# Fitting a nanobody to a Barstar family protein

Carboxylates are comfortable in water, and a binder that covers them must make up for the water it displaces. That is the problem at this site on a Barstar family protein from Mycobacteriales, where acidic helical residues lie beside nonpolar side chains and aromatic loops.

Target sequence: MSALRARLQDTGYVVRDVRAAKMTTVAGVFDEFAAALQFPFYFGENKDAFDECLADLDDFVGLAFGYVVMVRDAELLLAAEPQQRVWFFDAMDCAARVWAARPTPIAFRVVLQGVPARIRQGFSGEDLPTLRLPS

Starting nanobody: QVQLVESGGGSVQAGGSLRLSCAASGVTVSNYRMGWFRQAPGKQREFVAAIFRGDGPAYYADSVKGRFTITRDNAKNTMYLQMDSLKPEDTAVYYCNARRINRYSPYEDYWGQGTQVTVSS

The predicted pose of the binder on its target:
């Protein structure tokens, strides 16, 4: 973990942690991402505003070669609202597509930690931007 | 066809002021996150200031807080950047930017051509 973070930071990536234990609900996702990615304190806490802030990371945390969101204890993600997990991974995919569509493409990746590989199938989906780096 | 046209750049002495304008056509500025970025020679483009869409608040890079003010005039479909207490490190090409994301439409990310600001000591 710390070796992966160090390598990413050395290559110009912005790496931020979010704790799924704080994100058992959609409201928790908004709070944890806003803290980790420095969204303006009073952004409208709704799904459209969330998508917008994820597309504007260079406003908040600066332009980078890539953005990596590390989800700790990922089995707890939206555990109180599991029907919202599809929304969450659709939002991550939308962010990845937005950053990839820039003239100089920029990576946006989500790394799920603490989740066995079988459980990751339920989280990752076919279009999820899950990062696995060689080390 | 979308156009963002910056104006108001120029040369000033340190401590001086300039006001940049970004006149938009093909978009309604209130429907977009409108922003200013700048790029000095040999440096990466950096965020300066932006306004959320609608009646949302303005926000600023730490290096310009208290000196720069971004505003939007919806009637003129124009965004402004008032730059006060200018410093030599503010020397850069300033770009107007309009962004909108919609899951049902292509991502919209429009840029102006840029306007040069030069602050001499």
């Amino acid at each position: 973990m710390s070796a992966l973070r160090a390598r990413l930071q050395d290559t110009g990536y912005v790496v931020r942690d979010v704790r799924a234990a704080k994100m058992t609900t959609v409201a928790g996702v908004f709070d944890e991402f806003a803290a980790a990615l420095q969204f303006p304190f009073y952004f409208g806490e709704n799904k459209d505003a969330f998508d917008e802030c994820l597309a504007d990371l260079d406003d908040f945390v600066g332009l980078a070669f890539g953005y990596v969101v590390m989800v700790r204890d990922a089995e707890l993600l939206l555990a109180a609202e599991p029907q919202q997990r599809v929304w969450f991974f659709d939002a991550m995919d939308c962010a990845a597509r937005v950053w990839a569509a820039r003239p100089t493409p920029i990576a946006f990746r989500v790394v799920l930690q603490g989740v066995p590989a079988r459980i990751r199938q339920g989280f990752s989906g076919e279009d999820l931007p899950t990062l696995r780096l060689p080390s | 066809q979308v156009q963002l046209v910056e104006s108001g750049g120029g040369s000033v002495q340190a401590g001086g002021s300039l006001r940049l304008s970004c006149a938009a056509s093909g978009v309604t500025v209130s429907n977009y996150r409108m922003g200013w970025f700048r790029q000095a020679p040999g440096k990466q483009r950096e965020f300066v200031a932006a306004i959320f869409r609608g009646d949302g608040p303005a926000y600023y890079a730490d290096s310009v807080k208290g000196r720069f003010t971004i505003t939007r005039d919806n009637a003129k479909n124009t965004m402004y950047l008032q730059m006060d207490s200018l410093k030599p490190e503010d020397t850069a090409v300033y770009y107007c930017n309009a962004r909108r994301i919609n899951r049902y439409s292509p991502y919209e990310d429009y840029w102006g051509q840029g306007t040069q600001v030069t602050v001499s000591s």

All structures and binding outcomes here are computational estimates, and none has been measured. Numbering runs sequentially along each chain, not by an antibody scheme. Each variant is built on, and compared with, the best design so far.

## I101F

Q: The binder's Ile101, in CDR3, rests against target Asp51, Glu52, Cys94 and Val98. What does phenylalanine do here?

A: The modelled interaction gets stronger, and I101F is kept. The ring meets target Asp51, Ala55, Cys94 and Val98, probably filling this partly nonpolar patch better, though contacts also shift elsewhere.

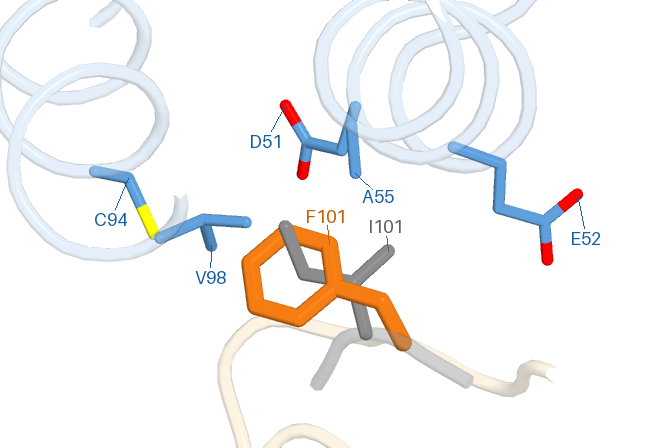
I101F (old side chain gray, new orange) with target Asp51, Ala55, Cys94 and Val98 (blue). Only one of the repeated predictions is pictured each time, with dashes for its possible hydrogen bonds; a bond that most other predictions lack is treated as absent in the text.

## F52R + N102D

Q: Binder Phe52, in CDR2, touches target Tyr42, while CDR3's Asn102 has no steady partner. What follows when both become charged?

A: The pair is expected to help and is carried forward. Arg52 still touches target Tyr42 and adds salt bridges to target Glu52 and Asp56; Asp102 remains unengaged. The bridges are a plausible cause, but neither substitution is tested alone.

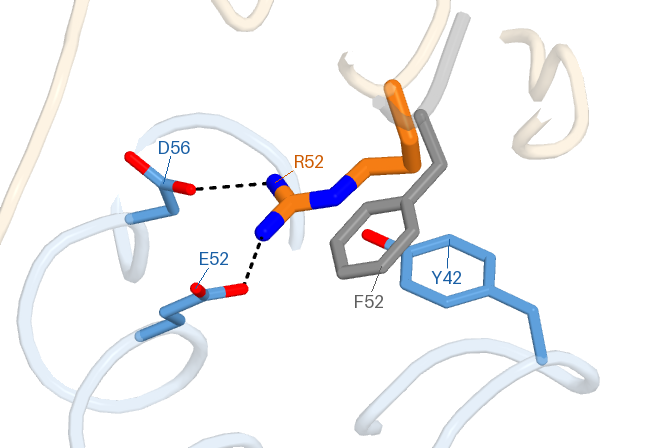
F52R with target Tyr42, Glu52 and Asp56.

## R99K

Q: CDR3's Arg99 forms salt bridges with target Asp56, Asp58 and Asp59, near the target's like-charged Arg102. How does lysine compare?

A: The modelled interaction gets weaker, so arginine stays. Lysine gains a hydrogen bond to the backbone of target Ala55 but loses target Asp59, and binder Arg52 loses target Asp56. Arginine's broad guanidinium group probably spans the acidic cluster better.

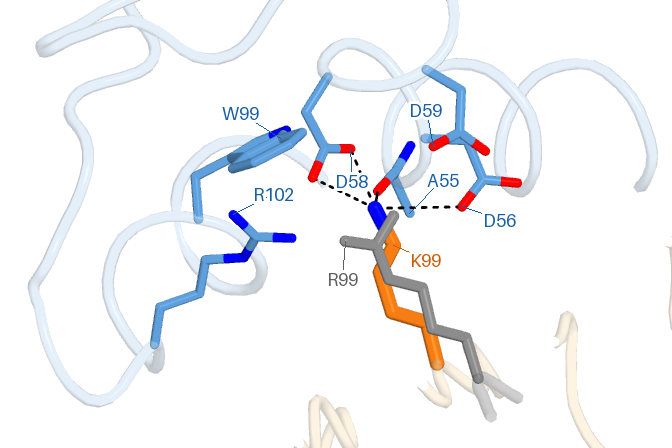
R99K with target Ala55, Asp56, Asp58 and Asp59.

## R99N

Q: What if binder Arg99 gives its place beside those three target aspartates to neutral asparagine?

A: This is expected to hurt badly, and no reliable binding pose emerges. A short amide presumably lacks both the reach and the charge to pair with the cluster.

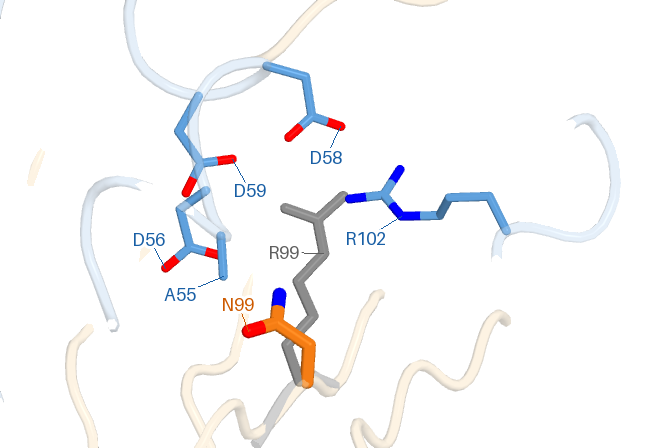
R99N overlaid on the earlier pose, with target Asp56, Asp58 and Asp59.

## Y59I

Q: CDR2's Tyr59 lies against target Tyr42, Asp59 and Phe60, hydrogen bonding to the aspartate. How does isoleucine fare?

A: Predicted binding is about the same, and tyrosine stays. Isoleucine keeps both aromatic neighbours, which may be what matters, while the hydrogen bond and binder Arg52's bridge to target Asp56 disappear.

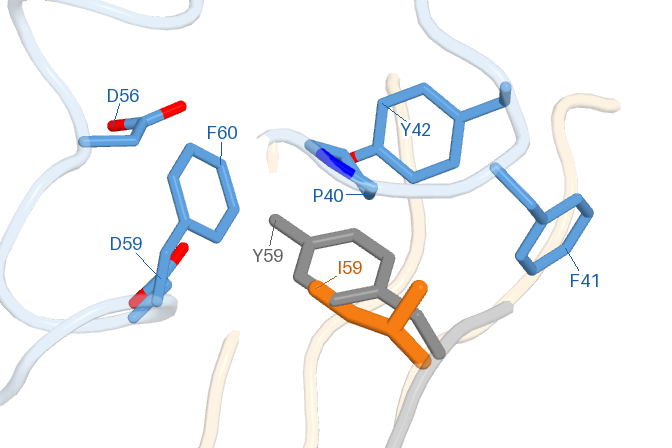
Y59I with target Tyr42, Asp59 and Phe60.

## R99N + F101M

Q: Binder Arg99 pairs with the aspartate cluster, and Phe101 covers the patch around target Ala55 and Val98. What do asparagine and methionine do together?

A: The modelled interaction gets much weaker, with no dependable pose. R99N alone does likewise, so methionine's effect cannot be separated.

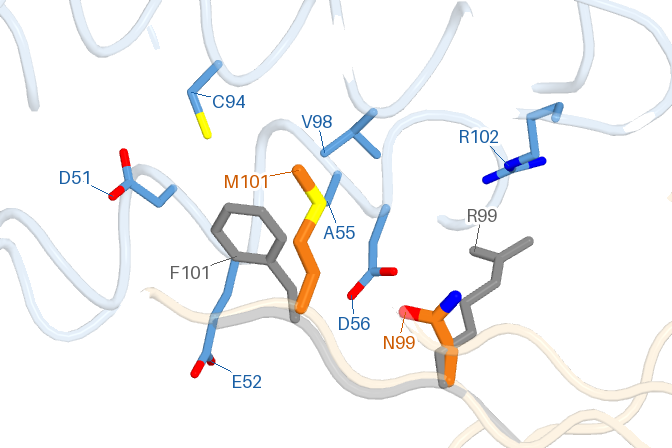
R99N + F101M overlaid on the earlier pose, with target Ala55, Asp56 and Val98.

## Y107L

Q: CDR3's Tyr107 touches target Val98 and hydrogen bonds to target Arg102. What happens with leucine?

A: The prediction hardly moves, and tyrosine is retained. Leucine preserves the contact with target Val98, apparently enough despite losing the hydrogen bond and binder Arg52's bridge to target Asp56.

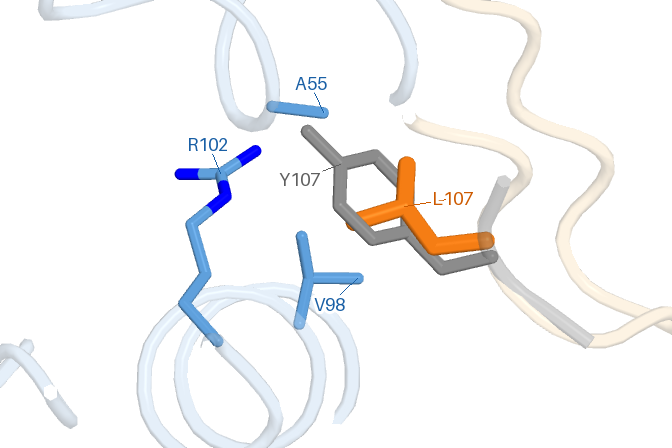
Y107L with target Ala55, Val98 and Arg102.

## R33G

Q: CDR1's Arg33 pairs with target Asp56 and Asp59. What does glycine change?

A: Predicted binding falls sharply, and the nanobody cannot be placed with confidence. Glycine removes a counter-charge for the aspartates and may also loosen the loop.

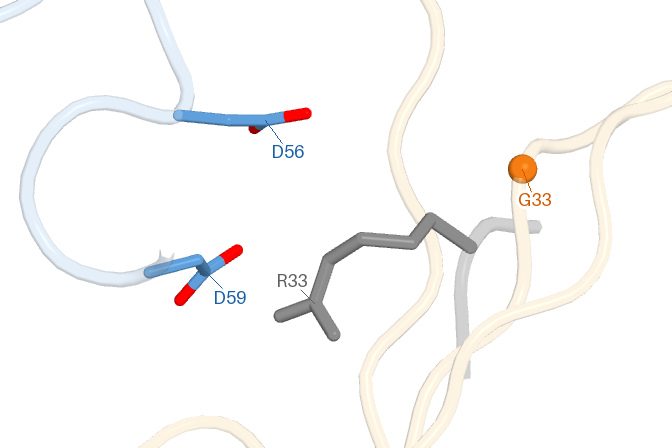
R33G with target Asp56 and Asp59.

## R52L + F101N

Q: Binder Arg52 bridges target Glu52 and Asp56, while Phe101 reaches target Cys94 and Val98. How do leucine and asparagine compare?

A: Together they are expected to hurt. Leu52 retains only target Tyr42. Asn101 touches target Ala55 and hydrogen bonds to the backbone of target Asp51, but leaves the rest of the patch. Lost charge pairing, lost packing or both could be responsible.

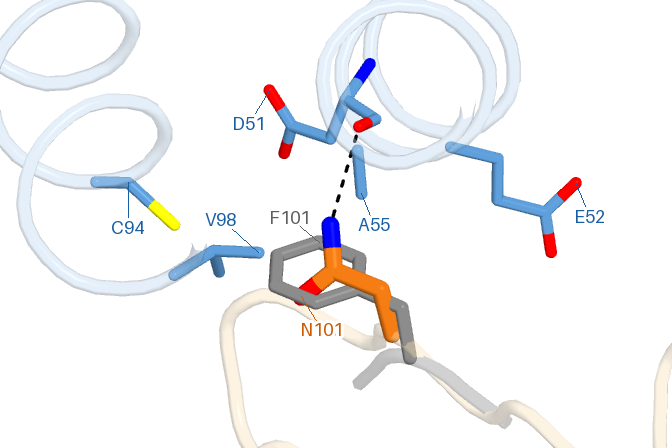
F101N with target Asp51, Ala55, Cys94 and Val98.

## A58S + S105A

Q: CDR2's Ala58 grazes target Phe41, and CDR3's Ser105 makes no lasting contact. What comes of exchanging their side chains?

A: The modelled interaction gets stronger, and both substitutions are kept. Neither new residue steadily touches the target, although binder Arg103 now meets target Cys94. The contacts offer no clear explanation.

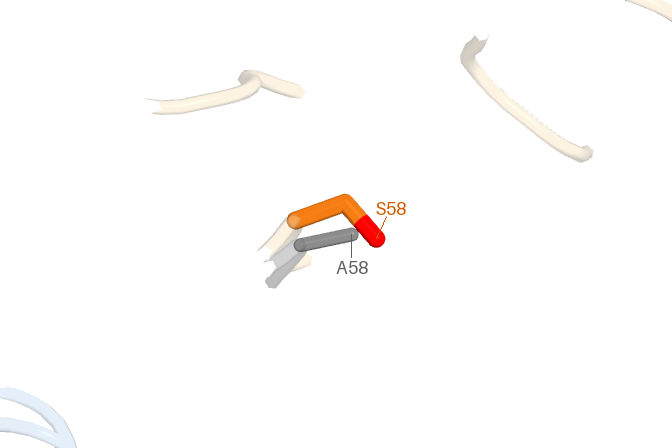
A58S, with no target residue close enough to draw.

## R99Q

Q: Binder Arg99 still bridges target Asp56, Asp58 and Asp59. What about glutamine, one carbon longer than asparagine?

A: A large loss is predicted, without a trustworthy pose. With both amides costing more than lysine, positive charge appears central here.

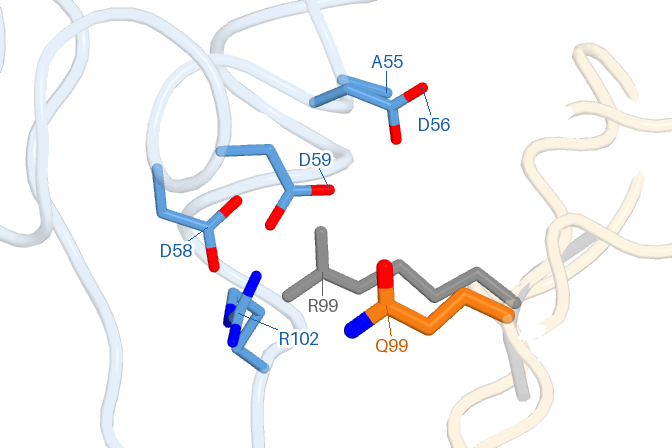
R99Q with target Asp56, Asp58 and Asp59.

## Y59I beside Ser58

Q: Binder Tyr59 still contacts target Tyr42, Asp59 and Phe60, but now follows a serine. How does isoleucine fare in this setting?

A: The modelled interaction is essentially unchanged, so tyrosine remains. Ile59 touches target Phe41, Tyr42 and Phe60. This packing may offset the lost hydrogen bond and small losses elsewhere.

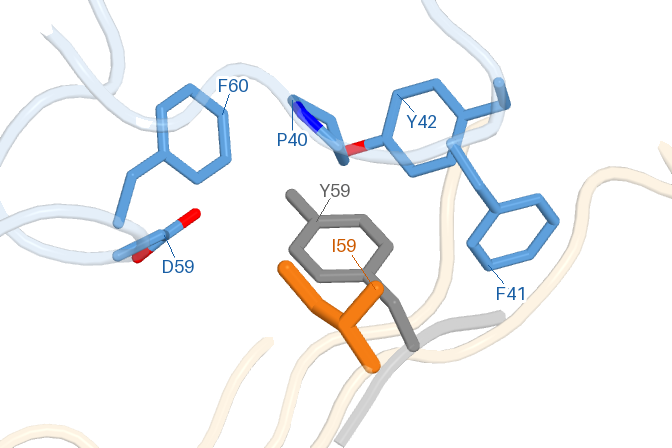
Y59I with target Phe41, Tyr42 and Phe60.

## R53N

Q: CDR2's Arg53 forms a salt bridge with target Glu52. What does asparagine do in its place?

A: It is expected to help, and R53N joins the best design so far. Asn53 only brushes the glutamate, while binder Pro57 gains contact with target Phe41. Perhaps binder Arg52 already satisfies that glutamate, making a second arginine more crowding than useful.

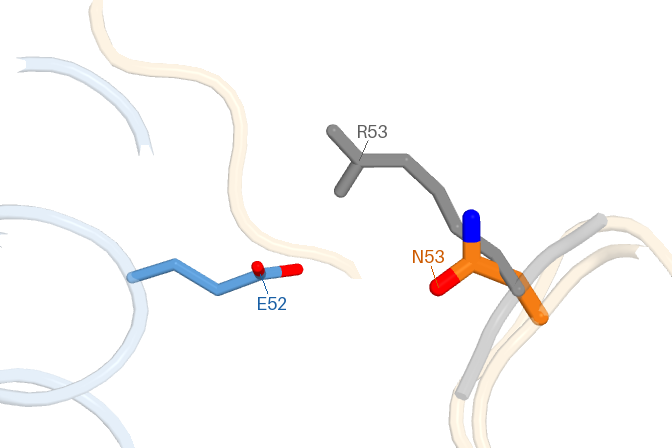
R53N with target Glu52.

## Y107F

Q: Binder Tyr107 now lies against target Val98 and Arg102, hydrogen bonding to the latter. What if its hydroxyl goes?

A: Predicted binding holds level, and tyrosine stays. Phenylalanine keeps both packing contacts, suggesting again that the hydrogen bond adds little.

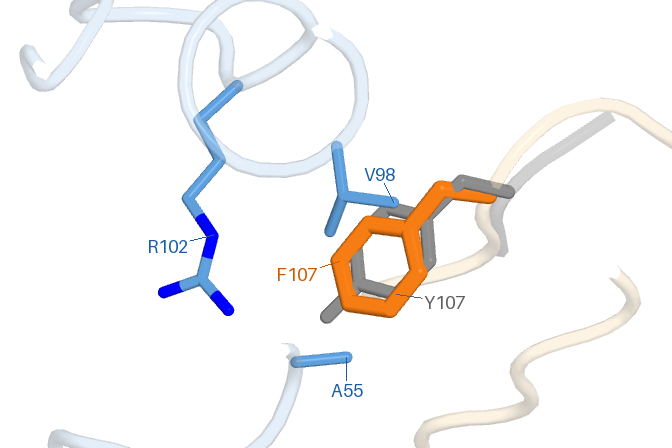
Y107F with target Val98 and Arg102.

## R52D

Q: Binder Arg52 hydrogen bonds to target Tyr42 and bridges target Glu52 and Asp56. What does reversing its charge do?

A: The modelled interaction gets far weaker, leaving the pose uncertain. Aspartate is probably repelled by the carboxylates that arginine pairs with.

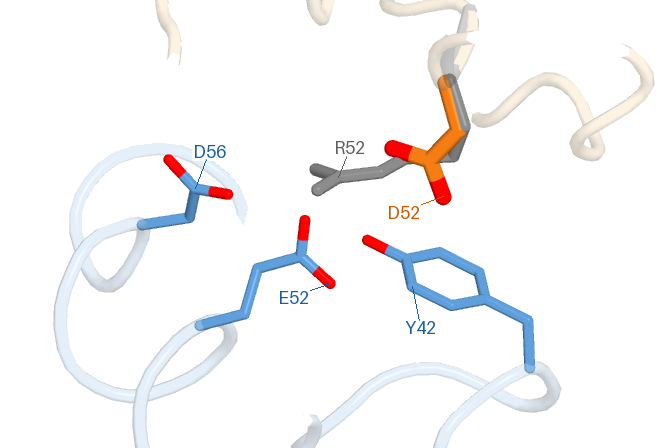
R52D overlaid on the earlier pose, with target Tyr42, Glu52 and Asp56.

## Y59D

Q: Binder Tyr59 touches target Tyr42, Asp59 and Phe60, now hydrogen bonding to the first two. How does aspartate compare?

A: It is expected to hurt. The new residue merely skims target Pro40 and Tyr42. Unlike isoleucine, it gives up nonpolar packing and brings negative charge toward an acidic surface, either of which could explain the loss.

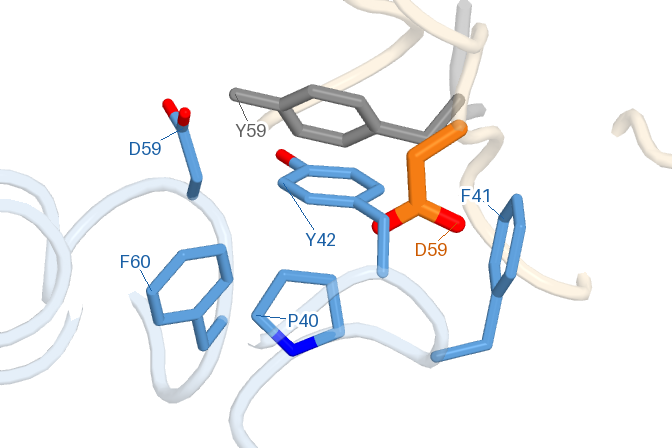
Y59D with target Pro40, Tyr42, Asp59 and Phe60.

## R33G in the Asn53 design

Q: Binder Arg33 now bridges only target Asp59. What does glycine do here?

A: Once more the modelled interaction gets much weaker, and no convincing pose is found. The contacts of this arginine seem to understate its importance.

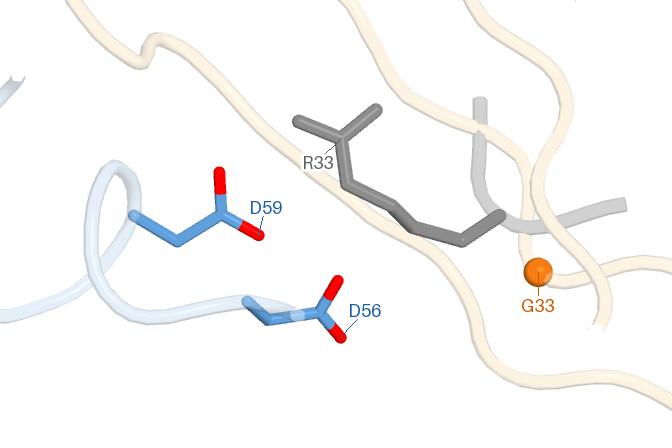
R33G with target Asp56 and Asp59.

## S58D + D109N

Q: Binder Ser58 lightly touches target Phe41, and CDR3's Asp109 forms a salt bridge with target Arg102. What happens when the first gains a charge and the second loses one?

A: Predicted binding weakens, and the pair is dropped. Binder Asp58 finds no steady partner, Asn109 scarcely reaches target Arg102, and binder Tyr107 stops packing against that arginine. The lost bridge may matter, but so may the added acid.

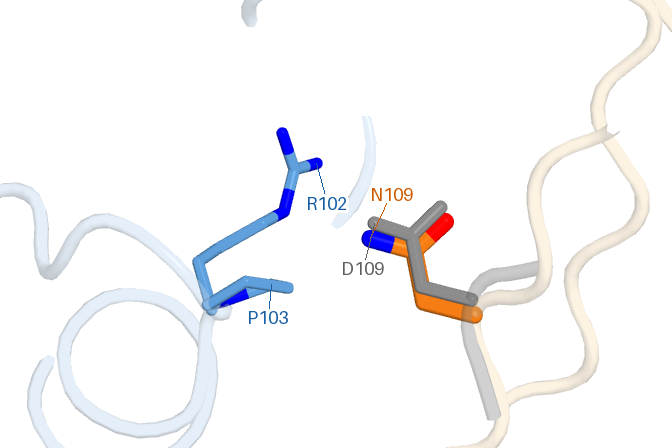
D109N with target Arg102 and Pro103.

## The resulting design

The best design overall carries F52R + R53N + A58S + I101F + N102D + S105A. Its modelled interaction is far stronger than the starting nanobody's, and its interface is predicted with confidence.

Final sequence: QVQLVESGGGSVQAGGSLRLSCAASGVTVSNYRMGWFRQAPGKQREFVAAIRNGDGPSYYADSVKGRFTITRDNAKNTMYLQMDSLKPEDTAVYYCNARRFDRYAPYEDYWGQGTQVTVSS

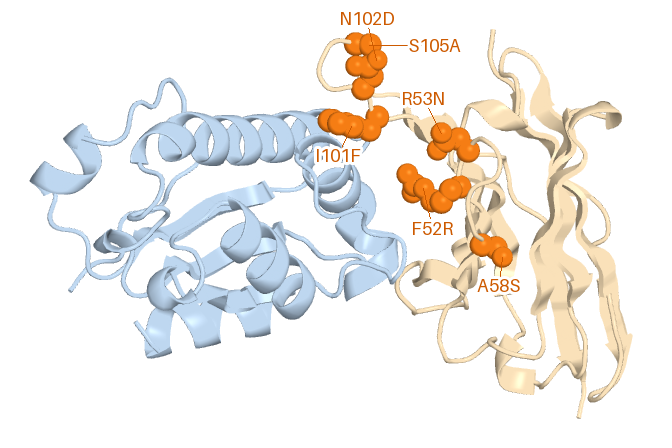
The final complex, with the target pale blue, the binder pale orange and substituted side chains as orange spheres.

## What this target wants

The predictions favor well-placed arginines at binder positions 33, 52 and 99, facing target Glu52, Asp56, Asp58 and Asp59. Even lysine falls short at 99. Yet more positive charge is not always better, since asparagine is preferred at 53. Binder Arg103 also pairs with target Asp51 and Asp90, and binder Asp109 with target Arg102, though no variant isolates either.

Around these charges, the models favor nonpolar packing: phenylalanine at binder position 101 against target Ala55, Cys94 and Val98, and an aromatic or sizeable aliphatic side chain at binder positions 59 and 107, where hydroxyls appear dispensable. They argue against glycine at 33, neutral amides at 99, and aspartate at 52 or 59.